The target is the probable chemoreceptor glutamine deamidase CheD from Nitrospirota, in a sequence that may be one domain of the full protein.

Target sequence: MKISEIRLPIVFLKPGELHMGTNHVAVHTVLGSCVSVTMYNPHKGLAAMCHGLLPNCGCECGSCPEKMKYVECSIVHMINWFYKAGVDKSQIETKVFGGGDVLDKGHCVNALPPERQRLSVGSQNIKAALKVLDEAGFKISAKDVGGNLGRKMFFFTDNGEVLLRKIKKTCTSSQKQMAY

The starting binder is a 74-residue minibinder: MKRVIIAKKESGNIYRFEIDEEDKAVRIRRLGAPDDPENEEILKTPKIKSIEELKEAVVRLKGEDTRTISVIEQ

Modelled complex:
């Protein structure tokens, strides 16, 4: 979707940030191995979206009040926000996006990585999101997760819809048509 | 079942909107664009299941200068 066709004000959500509110906006983010969860209640117009980088507060992330870089923490925080607003979980439309095994810049995943983490970060983020939502008794109304492409997304907080576009990476040499 | 709207903007661009009930999505492409995942937009919603609902989404997503020129329903 072209940005010029979006009628709502656009708010960019950076990695590790959390959006929660009632104002009608299009919350925009770009996902590689990160996971976003959207939550929407149509009756009160409450909308929330996270952008988690890592599945759980692991080794040395420091204290975790509002540490929204973690998928688990972000989801729990959003759930609590809806609970305090008096919204039953059956009235919350929940969707999950991202967790791709993608190459960016140049940071071709194959180039790096101490085995422990990089190749499976997207999968671990997906697993963390689904586990927390399931344990909390939330039904997932739609998802688009995994695969080898990144995602550009817009979350429309006026109706709960999410618009996606898949993003190719340039690290695949067969796509380059290089003259070198 | 196929449920598709073909719509045209005043600019002359033509778009295909297809309901994908299994994936809970509306898939959107510009006609004439290369067949590539990057040329598809996907509206993730379980709430668009009919041509009538899709017509509303067409205008919402592509603007009021967008006119339905064909409807394909199985």
């Amino acid at each position: 979707m072209k940005i010029s066709e979006i009628r709502l004000p656009i708010v960019f959500l950076k990695p590790g940030e959390l959006h929660m509110g009632t104002n009608h906006v299009a919350v925009h983010t770009v996902l590689g191995s990160c996971v976003s969860v959207t939550m929407y209640n149509p009756h009160k117009g409450l909308a929330a979206m996270c952008h988690g980088l890592l599945p759980n507060c692991g080794c040395e992330c420091g204290s975790c009040p509002e540490k929204m870089k973690y998928v688990e923490c972000s989801i729990v925080h959003m759930i609590n926000w809806f609970y305090k607003a008096g919204v039953d979980k059956s009235q919350i439309e929940t969707k999950v996006f991202g967790g791709g095994d993608v190459l960016d810049k140049g940071h071709c995943v194959n180039a790096l990585p101490p085995e422990r983490q990089r190749l499976s970060v997207g999968s671990q983020n997906i697993k963390a999101a689904l586990k927390v939502l399931d344990e909390a008794g939330f039904k997932i109304s739609a998802k688009d997760v995994g695969g080898n492409l990144g995602r550009k997304m817009f979350f429309f907080t006026d109706n709960g819809e999410v618009l996606l576009r898949k993003i190719k990476k340039t690290c695949t040499s067969s796509q380059k048509q290089m003259a070198y | 079942m196929k449920r598709v709207i073909i719509a045209k903007k005043e600019s002359g661009n033509i778009y295909r909107f297809e309901i994908d009930e299994e994936d809970k999505a509306v898939r959107i492409r510009r006609l004439g664009a290369p067949d590539d995942p990057e040329n598809e937009e996907i509206l993730k919603t379980p709430k668009i299941k009919s041509i009538e609902e899709l017509k509303e989404a067409v205008v919402r997503l592509k603007g009021e200068d967008t006119r339905t020129i064909s409807v394909i329903e199985q």

Nothing here was made or tested in a lab: every structure is a computed model, and every statement about binding is a prediction.

The first variant carries T68I, and with it binding is predicted to come out weaker than for the working design, which at this point is the starting binder. Thr68 sits on strand 5 of the binder and has no steady contact with the target. The model gives no trustworthy placement for the variant, so its contacts can't be read. Isoleucine swaps a small polar side chain for a larger greasy one, but nothing at the interface explains the drop. Thr68 stays.

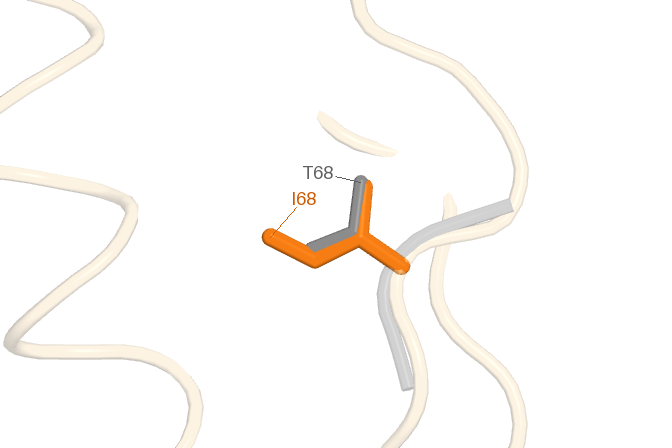
T68I, with the old side chain in gray and the new one in orange, laid onto the earlier design's pose; target residues would be blue, but none is close enough to be drawn. The close-ups each come from a single predicted structure, whose polar contacts are dashed; only those that persist from model to model count as bonds in the text.

Next comes K62F, a variant that probably binds the target about as well as the working design. Lys62, on helix 1, lies against the target's Glu5 and forms a salt bridge with it. Phe62 has no charge to offer and makes no steady contact with the target. The whole binder also settles into a different pose, so the level result can't be read as a simple trade at one position. Since K62F brings no predicted gain, Lys62 is kept.

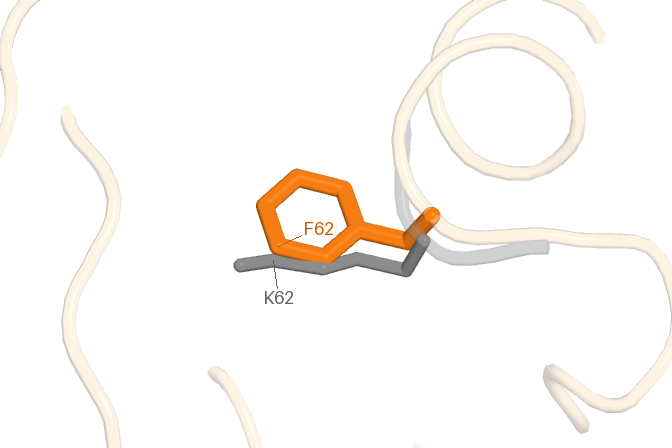
K62F, with the old binder laid onto the new pose; no target residue is close enough to be drawn.

The third variant, R60I, is predicted to underperform the working design in binding the target. Arg60 is also on helix 1, where its positive charge pairs with the target's Glu161 in a salt bridge. Isoleucine is of fair size but uncharged, so it can't replace that pairing, and this is the likeliest reason for the loss. The variant's own pose is too uncertain to show what Ile60 does instead. Arg60 remains in place.

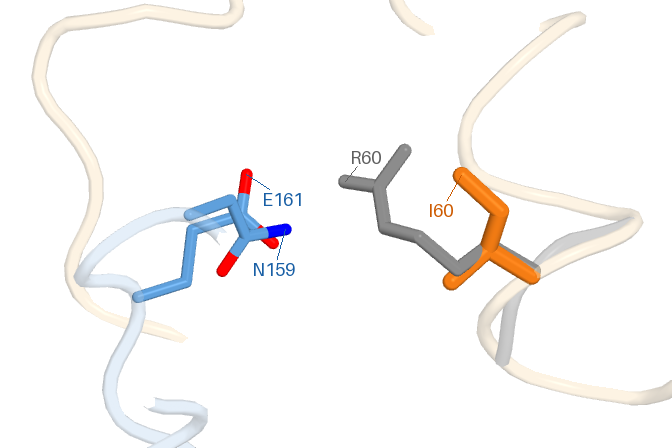
R60I laid onto the earlier design's pose, near the target's Asn159 and Glu161.

L61H is next, and predicted binding goes down, by a large margin. Leu61 neighbors Arg60 on helix 1 and only grazes the target, brushing Glu5 and Phe156. Histidine puts a polar ring where there was a greasy side chain, which may suit the surroundings of Phe156 poorly. Such light contact hardly accounts for so large a fall, though, and the variant has no reliable pose to fill in the rest. The working design keeps its leucine.

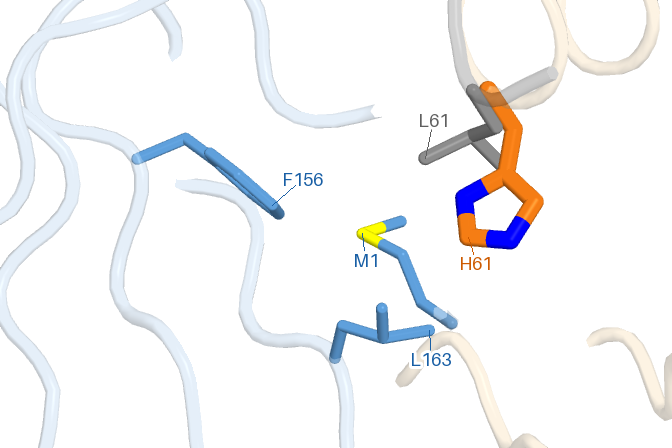
L61H, near the target's Met1, Phe156 and Leu163.

With K24G, binding is expected to come out weaker than for the working design. Lys24 is on strand 3, and its side chain hydrogen-bonds to the backbone of the target's Ser141. Glycine has no side chain at all, so that bond can't form, which probably contributes to the loss. Where the rest of the variant would sit is unclear from the model. Lys24 is retained.

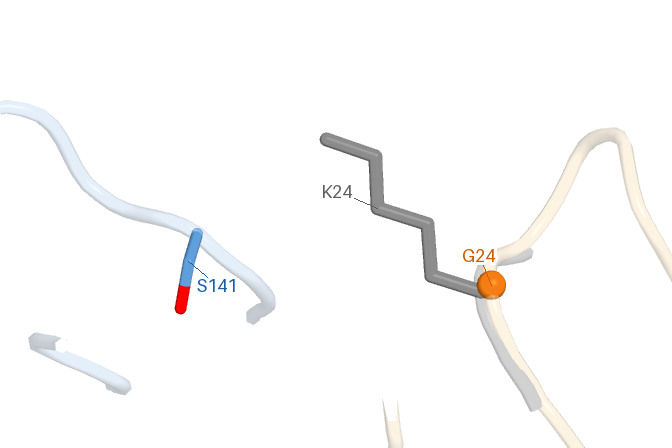
K24G laid onto the earlier design's pose, near the target's Ser141.

The L43F variant probably binds the target less well. Leu43 sits on strand 4, the binder's edge along the target, and rests on Glu161 and Leu163. Phenylalanine is greasy too, so polarity isn't the issue; its larger, flat ring may simply not fit the space leucine fills. That remains a guess, because the model doesn't settle on a pose for this variant. Leu43 stays.

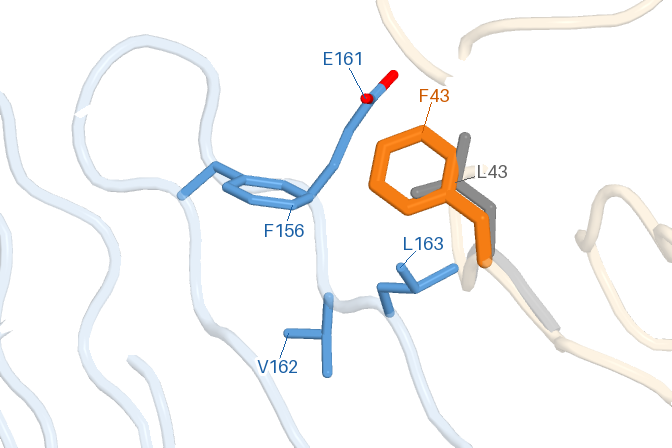
L43F laid onto the earlier design's pose, near the target's Phe156, Glu161, Val162 and Leu163.

Position 60 comes up again with R60A, and this binder, too, is predicted to fall short of the working design. Alanine is much smaller than the isoleucine tried before, but it shares the same lack of charge, so the salt bridge from Arg60 to the target's Glu161 is again out of reach. Two replacements of different size with a similar result fit the idea that the charge matters here. Again, the variant has no dependable pose. Arginine holds its position.

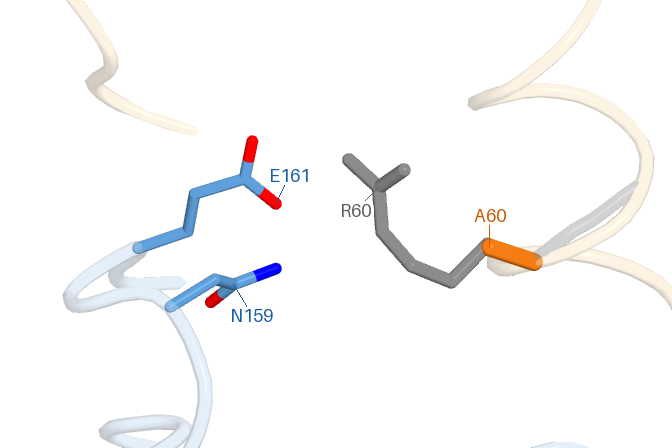
R60A laid onto the earlier design's pose, near the target's Asn159 and Glu161.

In the K47H variant, predicted binding drops sharply. Lys47 lies in the loop after strand 4 and forms a salt bridge with the target's Glu93. Histidine is shorter and mostly uncharged at neutral pH, so it is a weak substitute for lysine opposite a glutamate. That probably explains part of the fall, though the model can't place the variant well enough to confirm it. The working design goes on with Lys47.

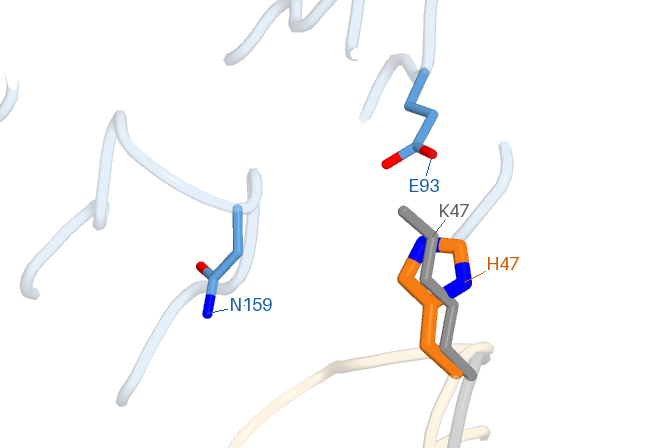
K47H laid onto the earlier design's pose, near the target's Glu93 and Asn159.

With R67E, binding is predicted to be stronger than for the working design. Residue 67 is on strand 5, next to Thr68, and neither the arginine nor the glutamate has any steady contact with the target. The mutation turns a positive charge into a negative one away from the interface, and the contacts give no reason for the improvement. It is adopted all the same: from here on, the working design carries Glu67.

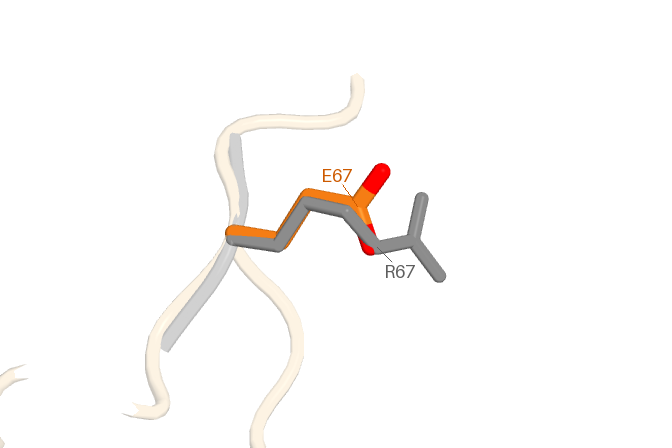
R67E, with no target residue close enough to be drawn.

E10K is added to that design, and the variant probably binds the target much better. Residue 10 is in a loop, next to Lys9, and like position 67 it has no steady contact with the target before or after the change. The charge flips the other way this time, from negative to positive. Once more, the contacts don't explain the gain. Lys10 is carried forward, so the working design now has both E10K and R67E.

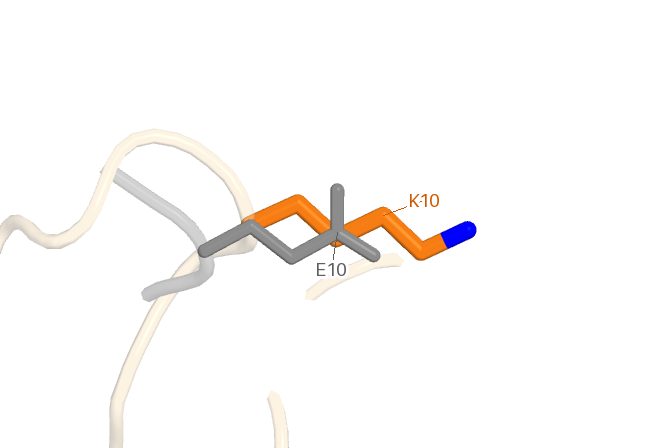
E10K, with no target residue close enough to be drawn.

The next binder carries T45H, and it is predicted to do far worse than the working design against the target. Thr45, in the loop just after strand 4, only skims the target's Lys95 and Glu161. His45 looks better placed on paper: it hydrogen-bonds to Glu161 and lies against it. Its neighbors pay for this, however. Glu41 loses its hydrogen bond to the backbone of Met1, Ile42 loses its contact with Leu164, and Lys44 loses its hydrogen bond to the backbone of Lys143. New contacts appear too, including a salt bridge from Lys44 to Asp144. The larger ring may disturb the strand beside it, at a cost its own contacts don't repay. Thr45 is kept.

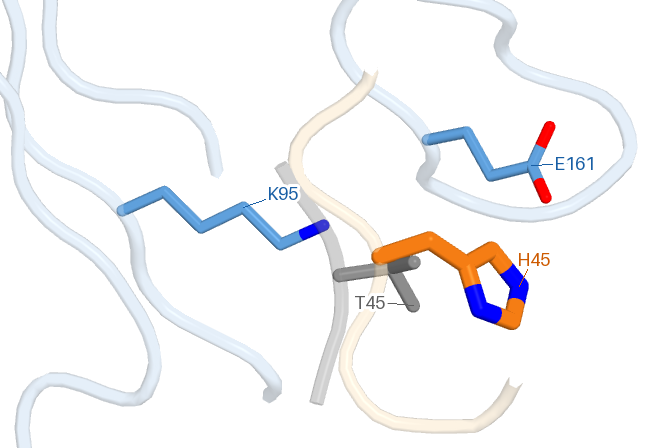
T45H, near the target's Lys95 and Glu161.

K44F comes next, and predicted binding goes up. Lys44 is on strand 4, where its backbone pairs with that of the target's Val162 and also hydrogen-bonds to Lys95. Its side chain lies on Phe97 and Leu164 and hydrogen-bonds to the backbone of Lys143. Phe44 keeps the pairing with Val162 but gives up the other two hydrogen bonds. In return, its ring lies against Lys95, Phe97, Ala142, Asp144 and Leu164. A large, greasy aromatic side chain probably suits this partly greasy patch better than a charged one. Nearby, Thr45 now hydrogen-bonds to Glu161, while Ile42 loses contact with Leu164. The working design takes on Phe44 alongside Lys10 and Glu67.

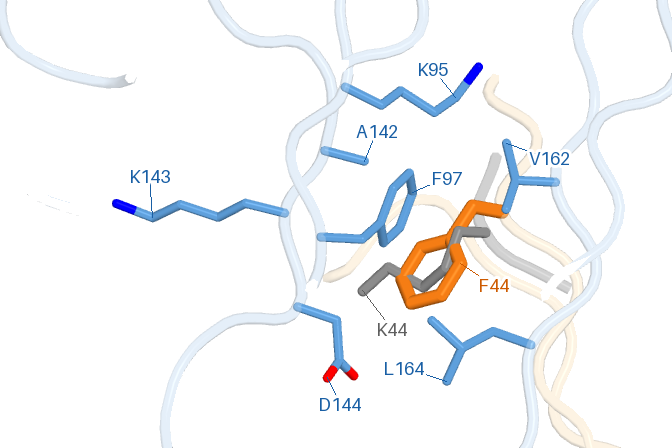
K44F, near the target's Lys95, Phe97, Ala142, Lys143, Asp144, Val162 and Leu164.

With R60V, tried on this updated design, binding is again predicted to come out weaker. Arg60 still has its salt bridge with the target's Glu161, and it also lies against Arg7, a residue of the same charge. Val60 has no steady contact with the target. It removes the crowding of like charges, but the salt bridge goes with it, and so does the one between Lys62 and Glu5. A few new contacts form around Glu41 and Phe44, evidently without making up the difference. The loss of charge pairing is the likely reason, and Arg60 stays.

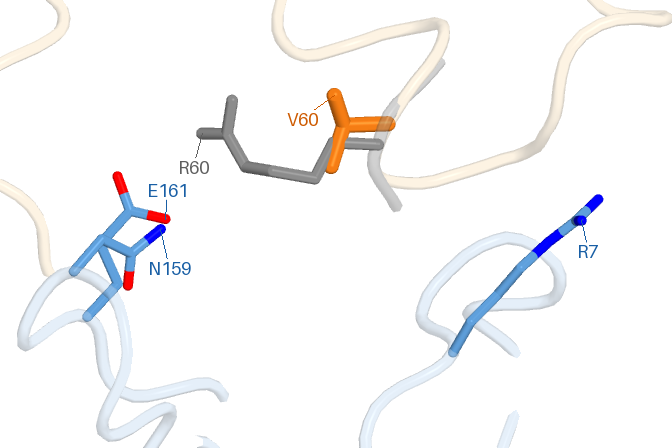
R60V, near the target's Arg7, Asn159 and Glu161.

The F44H variant probably binds the target less well than the working design. His44 keeps the backbone pairing with Val162, regains the backbone hydrogen bond to Lys95, and adds a hydrogen bond to Asp144. What it loses is greasy contact: it still lies on Phe97 and Asp144, but no longer on Lys95, Ala142 or Leu164. Histidine is aromatic but smaller and more polar than phenylalanine, and the added hydrogen bonds don't seem to cover the lost packing. Phe44 is kept.

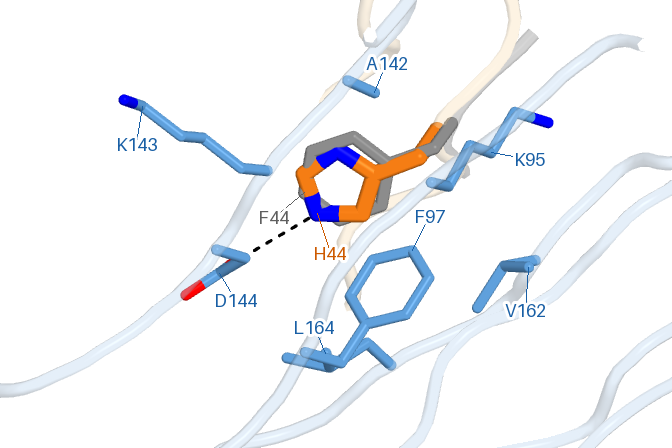
F44H, near the target's Lys95, Phe97, Ala142, Lys143, Asp144, Val162 and Leu164.

A binder with E41K is expected to underperform the working design. Glu41, on strand 4, lies against the target's Met1, and its side chain hydrogen-bonds to the backbone there. Lys41 still touches Met1 but loses the hydrogen bond, and it now also lies against Arg165. Putting one positive side chain against another is probably unfavorable, and a glutamate avoids it. Glu41 remains.

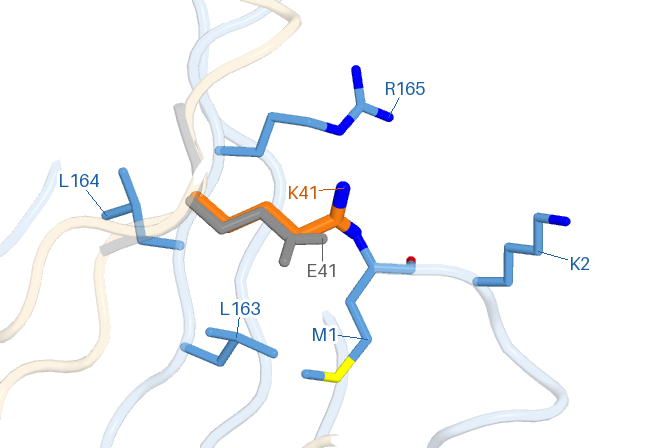
E41K, near the target's Met1, Lys2, Leu163, Leu164 and Arg165.

What happens to predicted binding with K24R is that it stays about level. In the working design, Lys24 now makes only slight contact with the target's Ser141. Arg24 hydrogen-bonds to the backbone of that residue, yet this brings no clear gain. Both side chains are long and positively charged, so a similar result is unsurprising. The mutation is not carried forward.

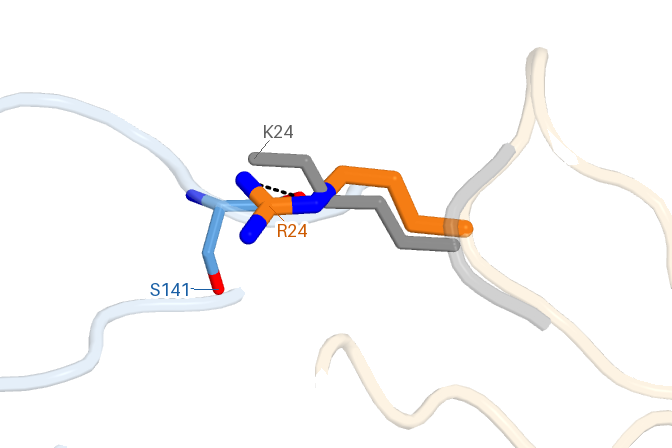
K24R, near the target's Ser141.

With F44R, binding is predicted to be far weaker than for the working design. Arg44 keeps the pairing with Val162, hydrogen-bonds through its backbone to Lys95, and forms a salt bridge with Asp144. It still lies on Phe97 and Asp144, but the contacts with Lys95, Ala142 and Leu164 are gone. Thr45 also loses its hold on Glu161, though Ile42 regains Leu164. As with histidine, a new polar partner doesn't appear to replace the broad contact of the phenylalanine ring. The working design keeps Phe44.

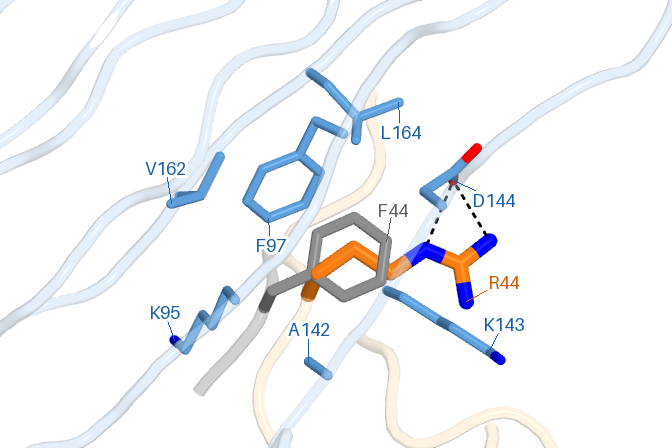
F44R, near the target's Lys95, Phe97, Ala142, Lys143, Asp144, Val162 and Leu164.

The best design overall is therefore the working design with E10K, K44F and R67E, predicted to bind far better than the starting binder.

Final sequence: MKRVIIAKKKSGNIYRFEIDEEDKAVRIRRLGAPDDPENEEILFTPKIKSIEELKEAVVRLKGEDTETISVIEQ

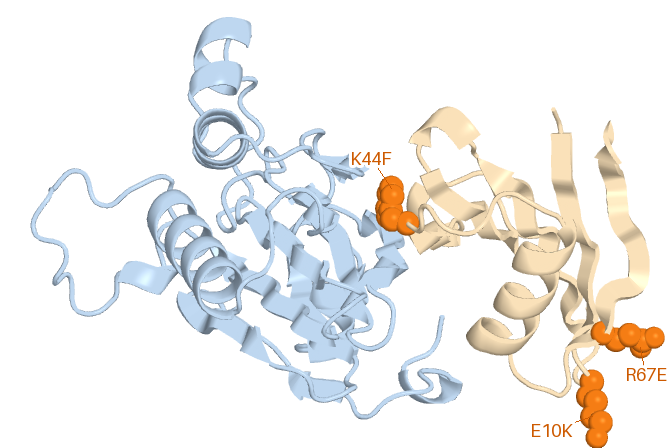
The whole final complex, with the target in pale blue, the binder in pale orange, and the side chains that differ from the start, at positions 10, 44 and 67, as orange spheres.

What does this target want from a binder? The predictions favor a strand, residues 41 to 44, laid along the target's own strand at Val162 and Leu164, with side chains matched to what each one meets. Position 44 wants a large, greasy aromatic: phenylalanine is favored over lysine, histidine and arginine, even though the last two find a polar partner in Asp144. Position 43 favors leucine over the bulkier phenylalanine, and position 41 favors glutamate over lysine, near Met1 and Arg165.

Around that strand, positive charge facing the target's glutamates looks valuable. Arginine at 60, opposite Glu161, is favored over isoleucine, alanine and valine, and lysine at 47, opposite Glu93, over histidine. Position 62 is less clear, since phenylalanine there scores level in a different pose. At 24, lysine and arginine look interchangeable, while glycine is disfavored.

The things to avoid are uncharged side chains at 60, a positive charge at 41, and a histidine at 45, whose own new contacts come with losses next door. Leucine at 61 and threonine at 68 are also best left alone, for reasons the contacts don't make clear. Finally, E10K and R67E are both predicted to help without touching the target, a reminder that positions away from the interface are worth trying, even when the model can't say why they matter.